# Redesigning a nanobody against N-acetylglutamate synthase

Our target was N-acetylglutamate synthase from an unclassified Kitasatospora.

Target sequence: MNPRHLDYDGRRFHAPDGDRRTVAVYHQQDDLVWGEITGGAIRRGWTAGTRQPDGTLAMGYTFVLTTGEVVCGHTRNTPSLTPDGRIRLQETWHRYGPHPTTGTSTIEEITP

Starting nanobody, numbered sequentially along the chain: QVKLQESGGGLVQPGESLTLSCAVSVRDIRFISLGWYRQAPGKQREMVASISPDGSTSYLDSVKGRFTVSRDNTKNTVKLQMNSLKPEDTAIYYCNAGLRVRSPEIEYWGQGTQVTVSS

Co-folded model of the target and the binder:
């Protein structure tokens, strides 16, 4: 599967080195990608953006945290495939608002 | 807004005990890392004890065996039991909370409570 043409529709993700109870469900139509996030520190979250011509995702997000705070930001995702064909996304992200910072993370498709 | 409220500081004699408590103003601390830091005059702030969401603890070497950190997820509190206090333990003690949404954690700090062990 060519990472530049990955189909995210219906795929579920978690952070393998983070809280695995946080699950993202992605959807896709053409180059539009969006998702819902719940679990762990995230009470409810949403992300939306586009798959770029180079296959990266340019995403904006809004999370309502279990603390009651709202955090927003954007993420650039670089896809790759695991040996068993699952999608892995390397994330570079920026958070705006009350806890501004930048960072990196990885999410990976959940094995059925 | 998340607030951390410390209590339990004071003046004690060497060898005595104190219990510090920190109330965390959230609905649910089960996903929050909690800890205690201290800062003595002229010194840098240092981690004293921490307790993760799963209950795992870590301690500064000089307090191991004397201090015990615990959390009560139903009361949204973290406590530091300080036994066998020494003059070297004199410091302002700060409650700290960390929420892991993504790395790095979002951190929250209390205002601090003074612990003074007379020499």
């Amino acid at each position: 599967m060519n990472p530049r043409h990955l189909d995210y529709d219906g795929r579920r993700f978690h952070a393998p080195d983070g809280d695995r109870r946080t699950v993202a469900v992605y959807h896709q139509q053409d180059d539009l990608v969006w998702g819902e996030i719940t679990g762990g520190a995230i009470r409810r979250g949403w992300t939306a953006g586009t798959r770029q011509p180079d296959g990266t995702l340019a995403m904006g997000y809004t999370f309502v945290l279990t603390t009651g705070e709202v955090v927003c930001g954007h993420t650039r995702n670089t896809p790759s495939l695991t040996p068993d064909g699952r999608i892995r996304l390397q994330e570079t992200w920026h958070r705006y608002g009350p806890h501004p910072t930048t960072g990196t993370s990885t999410i990976e498709e959940i094995t059925p | 807004q998340v607030k951390l409220q410390e209590s339990g500081g004071g003046l004690v004699q060497p060898g005595e005990s104190l219990t510090l408590s920190c109330a965390v103003s959230v609905r649910d601390i089960r996903f929050i890392s909690l800890g205690w830091y201290r800062q003595a005059p002229g010194k840098q702030r240092e981690m004293v004890a921490s307790i993760s969401p799963d209950g795992s603890t870590s301690y500064l070497d000089s307090v191991k065996g004397r201090f015990t950190v615990s959390r009560d997820n139903t009361k949204n509190t973290v406590k530091l039991q300080m036994n066998s206090l020494k003059p070297e333990d004199t410091a302002i003690y700060y409650c700290n909370a960390g929420l892991r949404v993504r790395s790095p954690e979002i951190e929250y700090w209390g205002q601090g409570t003074q612990v003074t062990v007379s020499s």

Every structure and binding effect here came from a prediction model, not a laboratory experiment.

## D54G+R102Y

We began with two swaps. The binder's D54, in CDR2, had no consistent partner. Its R102, in CDR3, lay against target Y61, F63 and W93, hydrogen-bonded to T75 and formed a salt bridge with E91.

For this variant, the predicted strength of binding shrank, so the starting design remained the baseline. The model could not place the variant reliably, and we could not separate the swaps' effects.

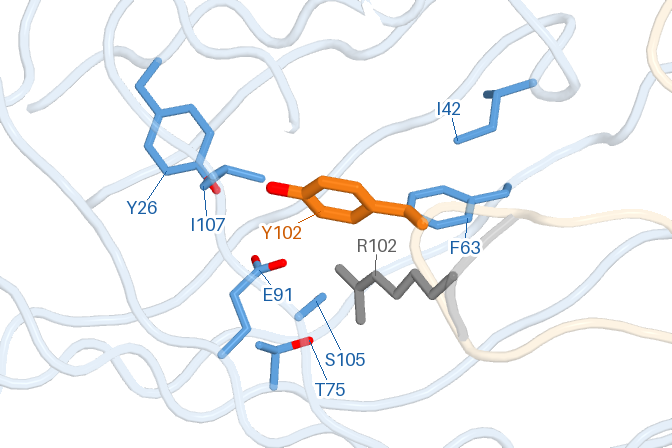
R102Y overlaid on the earlier pose near target F63, T75 and E91, with the old side chain gray, the new one orange and target residues blue. Only one of the repeated predictions is pictured each time, with dashes for its possible hydrogen bonds; the text counts only contacts that most of the models share.

## P104H

Further along CDR3, P104 rested on the target's W93.

For P104H, the model expected binding to rise, and this became the baseline. Histidine still met W93, but binder R102 left target T75 and W93 and gained a backbone-to-backbone hydrogen bond with D19. Removing proline's constraint may have let the loop settle differently.

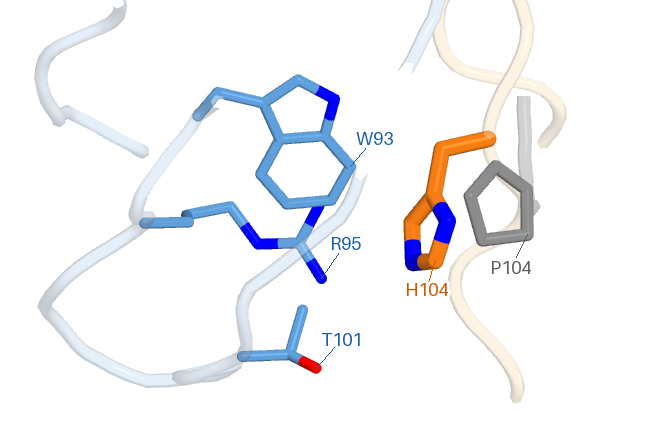
P104H near target W93 and R95, with the old binder overlaid on the new pose.

## H104M

Next, methionine replaced that histidine beside target W93.

Here was the call for H104M: predicted binding was about flat, and we kept histidine. Methionine also leaned on W93, suggesting that this contact did not require a ring.

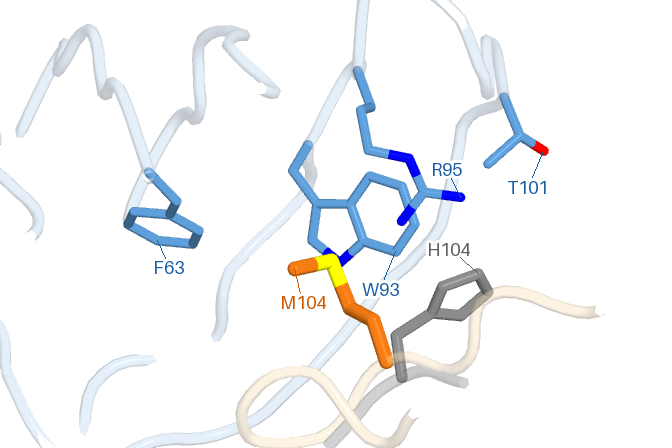
H104M beside target F63, W93 and R95.

## R102D

Binder R102 now touched target A15, T22 and I107, besides bonding to D19 and E91. Aspartate reversed its charge.

In our computational screen, R102D was predicted to weaken binding, and we dropped it. Aspartate lost those contacts and only grazed target F63. It was probably too short, and its charge ill suited to nonpolar surroundings and the acidic E91.

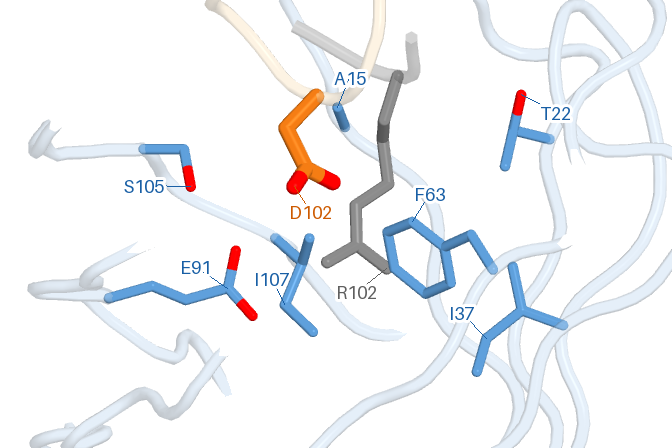
R102D among target T22, F63, E91 and I107.

## R102Y

Tyrosine then replaced the same arginine, salt-bridged to target E91, this time as a single swap.

Benchmarked against the baseline, the R102Y variant ranked higher for predicted binding and was carried forward. Tyrosine nestled among target H14, T22, A24, I37 and I107, keeping the D19 backbone bond, while binder S103 gained hydrogen bonds to target E91 and S105. Together, these apparently outweighed the lost salt bridge and some lost CDR1 contacts.

Remember that our first variant also contained R102Y. Its different result could have reflected D54G, the proline still at 104, or both.

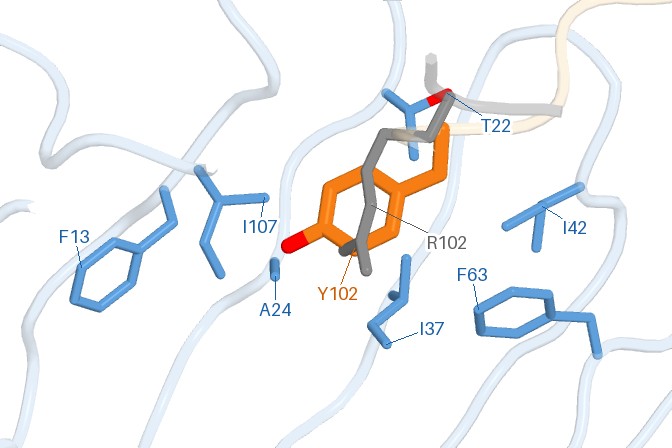
R102Y among target T22, A24, I37 and I107.

## Y108M

At the end of CDR3, Y108 lay against target E69 and H99 and hydrogen-bonded to E69.

For the Y108M variant, the computed strength of binding grew, giving a new baseline. Methionine kept only H99, but binder V2 now met target E69, V26 met target T67, and R27 bonded backbone to backbone with T67. A slimmer side chain may have let those neighbors approach.

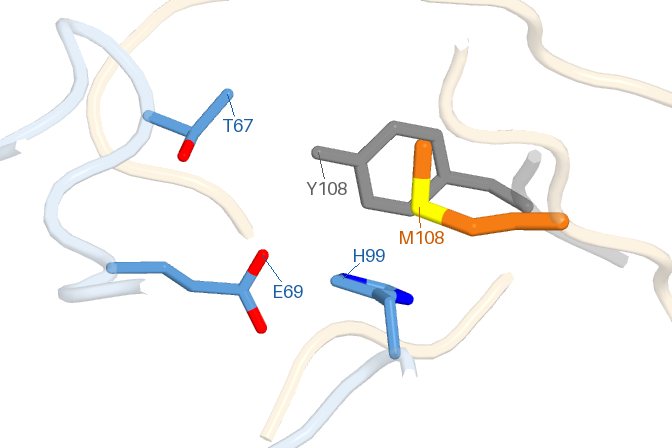
Y108M near target T67, E69 and H99.

## E107D

Next door, binder E107 made no lasting target contact. Aspartate shortened it by one carbon.

For E107D, the model expected binding to fall, so glutamate stayed. Aspartate brushed target H99, while binder R27 lost its contacts with target T67 and G68. The cost seemed indirect, and the contacts did not reveal how it arose.

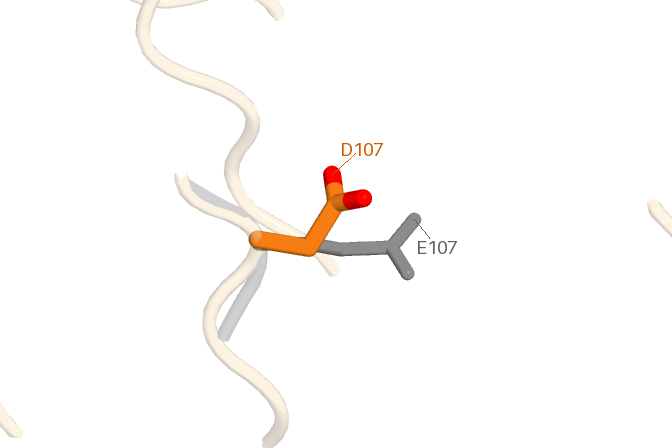
E107D, with no target residue close enough to draw.

## F31L+Y102P

This pair removed two aromatic rings. F31, in CDR1, touched target R21, G40, A41 and T66, while binder Y102 occupied the pocket around target I37.

Here was the call for F31L+Y102P: predicted binding was sharply down, and we kept neither swap. The pose shifted, with leucine only skimming target D17 and G18. Proline touched target T22, A24 and I107 but lost the D19 bond, which passed to binder R100. Proline lacks a backbone NH, a plausible cause, though either swap could have contributed.

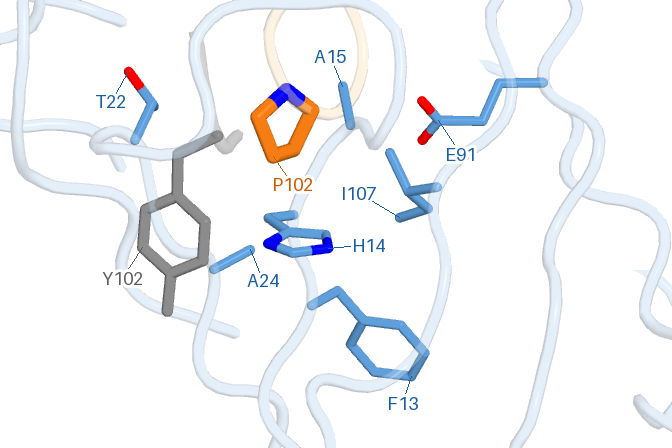
Y102P near target T22, A24 and I107, with the old binder overlaid on the new pose.

## I32R

Back in CDR1, I32 rested against target T67.

In our computational screen, I32R was predicted to weaken binding greatly, and we discarded it. Arginine scarcely reached T67, and binder V2 and V26 lost target E69 and T67, respectively. A long, charged side chain probably disturbed this edge of the interface.

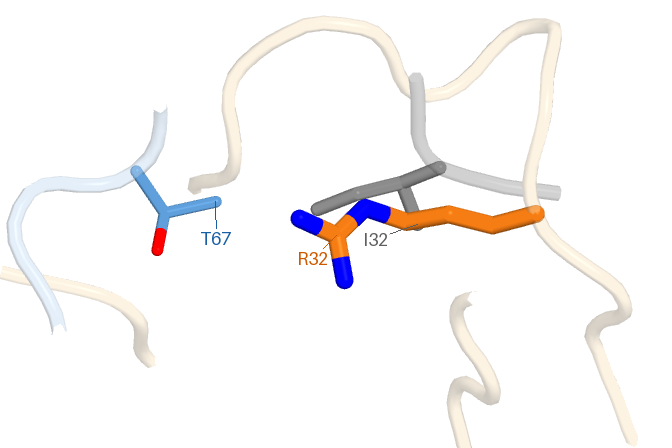
I32R beside target T67.

## I106R

Arginine next replaced binder I106, which sat against target H99.

Benchmarked against the baseline, the I106R variant ranked far lower for predicted binding, so isoleucine remained. Arginine formed a salt bridge with target E69, but the H99 contact disappeared, and binder F31 lost target G40, A41 and T66. The new charge pair apparently could not repay the lost packing.

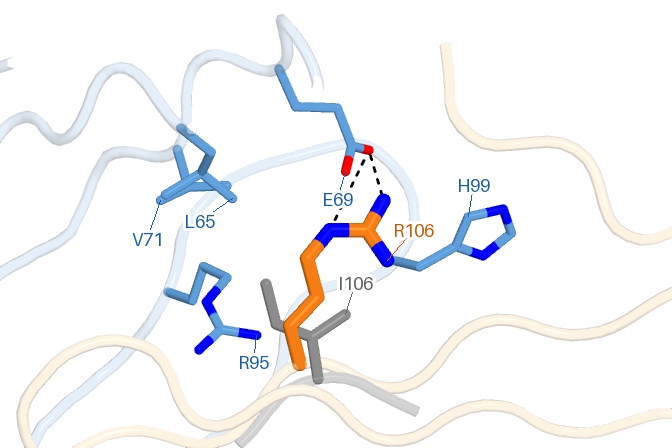
I106R near target L65, E69 and H99.

## D28N+I29L

These were conservative CDR1 swaps. D28 only grazed target T66 and T67, and I29 had no regular partner.

For the D28N+I29L variant, the modelled strength of binding grew, and both swaps entered the baseline. Asparagine just brushed T66 and leucine found no partner, so the contacts did not explain the gain. Charge or loop shape might have mattered, but neither swap was tested alone.

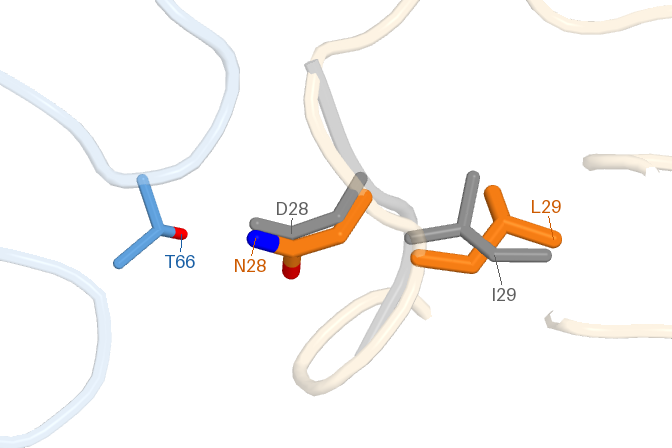
D28N+I29L near target T66.

## Y102R+H104S

Binder Y102 still filled its pocket, while H104 by now touched target Y61 and W93 and hydrogen-bonded to R95.

For Y102R+H104S, the model expected binding to fall steeply, and the baseline stood. Arginine recovered the salt bridge to target E91, but binder S103 lost its bonds to E91 and S105. Serine at 104 kept only W93. The loop probably lost support at several points, with each swap's share unknown.

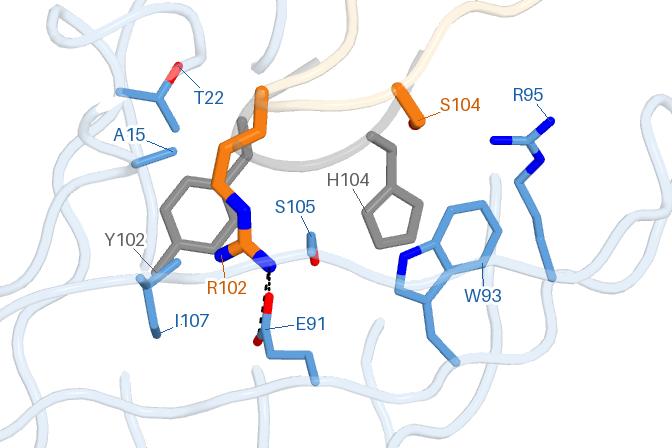
Y102R+H104S among target T22, E91, W93 and R95.

## Y102V

Now binder Y102 changed alone, putting valine where a ring had touched target H14, T22, A24, I37 and I107.

Here was the call for Y102V: computed binding was far down, so tyrosine stayed. Valine preserved the backbone bond to target D19 but none of that packing, and binder S103 and H104 lost their hydrogen bonds. Being hydrophobic was apparently insufficient without the reach to fill the pocket.

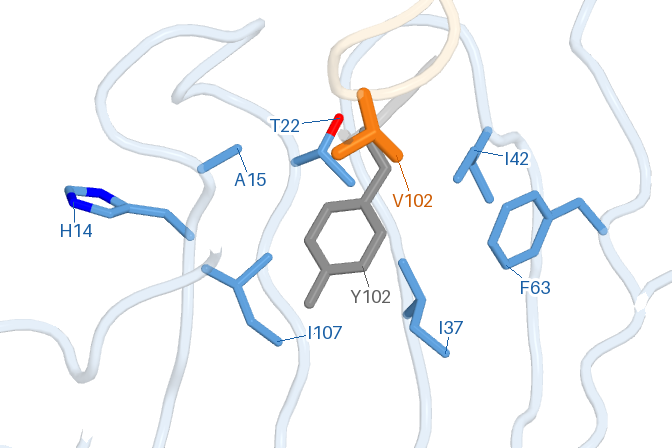
Y102V among target H14, T22, I37 and I107.

## F31S

Binder F31 spread across target R21, G40, A41 and T66.

In our computational screen, F31S was predicted to weaken binding, and we retained phenylalanine. Serine hydrogen-bonded to R21 but gave up the broader contact, suggesting that covering this patch was worth more than the polar bond.

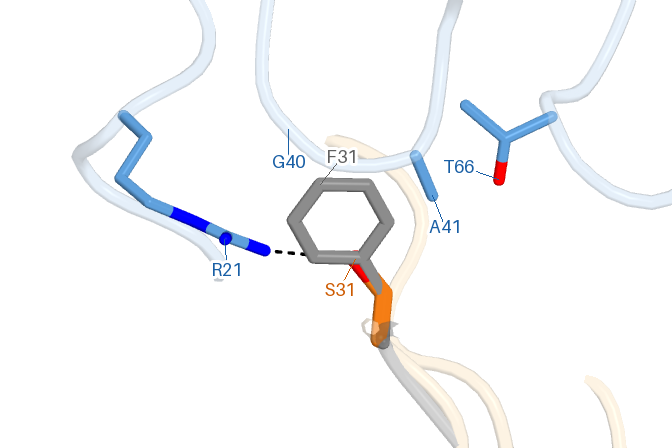
F31S near target R21, G40, A41 and T66.

## S103Y+H104Y

Tyrosines replaced binder S103, which bonded to target E91 and S105, and binder H104, which engaged target Y61, W93 and R95.

Benchmarked against the baseline, this variant ranked much lower for predicted binding and was set aside. The model found no dependable pose, leaving no contacts to interpret. Three consecutive tyrosines may have crowded the site, but that remained a guess.

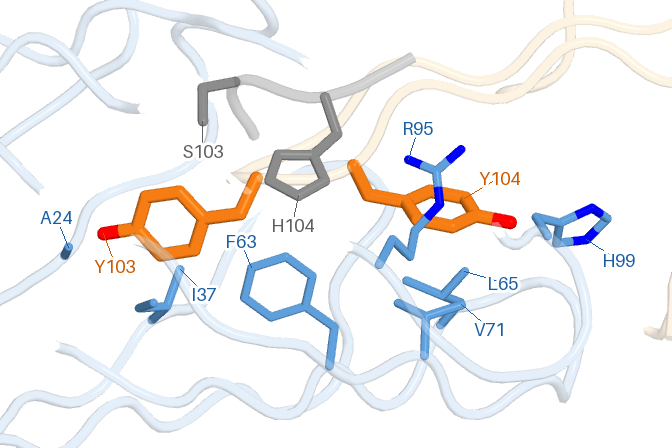
S103Y+H104Y overlaid on the earlier pose near target F63, L65, R95 and H99.

## S103P+H104S

The same binder pair, hydrogen-bonded to target E91, S105 and R95, became proline and serine.

For the S103P+H104S variant, the predicted strength of binding shrank greatly, and neither swap was kept. Both residues touched target W93, and serine's backbone bonded to R95, but the E91 and S105 bonds vanished. Binder V101 also left target F63 and L65. Proline may have reshaped the loop, although the loss of histidine could also have mattered.

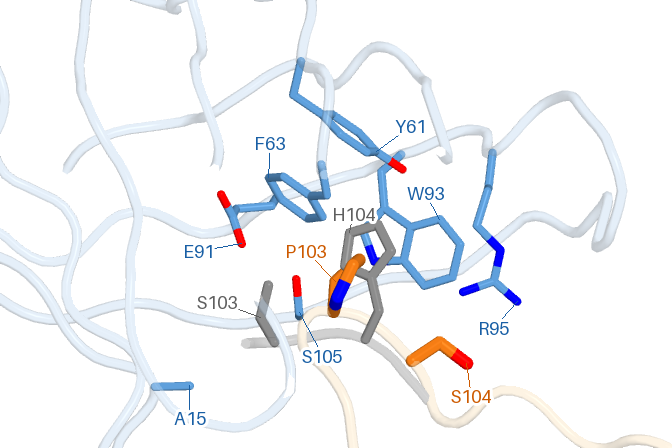
S103P+H104S among target Y61, E91, W93, R95 and S105.

## D28N+I29L+R102Y+P104H+Y108M

The best design carried these five swaps. It ranked far above the start for predicted binding, with a confidently modelled interface.

Final sequence: QVKLQESGGGLVQPGESLTLSCAVSVRNLRFISLGWYRQAPGKQREMVASISPDGSTSYLDSVKGRFTVSRDNTKNTVKLQMNSLKPEDTAIYYCNAGLRVYSHEIEMWGQGTQVTVSS

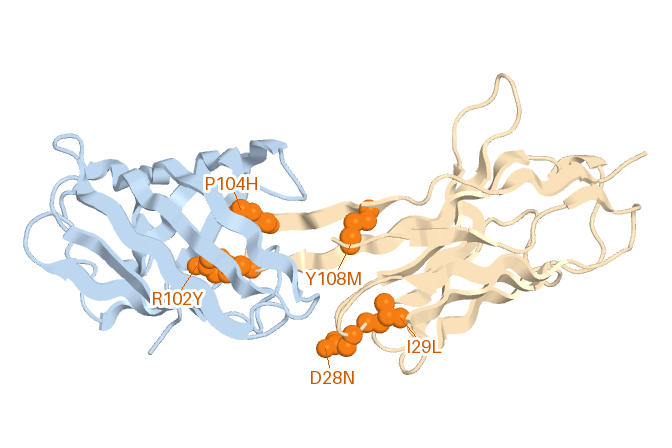
The final complex, with the target pale blue, the binder pale orange and the changed side chains as orange spheres.

So what did this target want? The predictions favored an interface centered on CDR3. Tyrosine at binder position 102 filled the pocket lined by target H14, T22, A24, I37 and I107, with its backbone bonded to D19. Beside it, nonpolar V101 covered target I42, F63 and L65, and small, polar S103 bonded to target E91 and S105. Histidine at 104 suited target W93, as did methionine in an earlier baseline. Isoleucine at 106 and methionine at 108 were favored against target H99.

In CDR1, the predictions favored aromatic F31 and nonpolar I32, with R27's backbone bonded to target T67. The binder's N28 and L29 helped as a pair, for reasons that stayed unclear.

The predictions disfavored short side chains at 102, serine at 31, arginine at 32 or 106, and aspartate at 107, along with pairs that put proline at 102 or 103 or tyrosines at 103 and 104. At 31, 102 and 106, they preferred a side chain that fitted the surface to one that offered an extra hydrogen bond or salt bridge.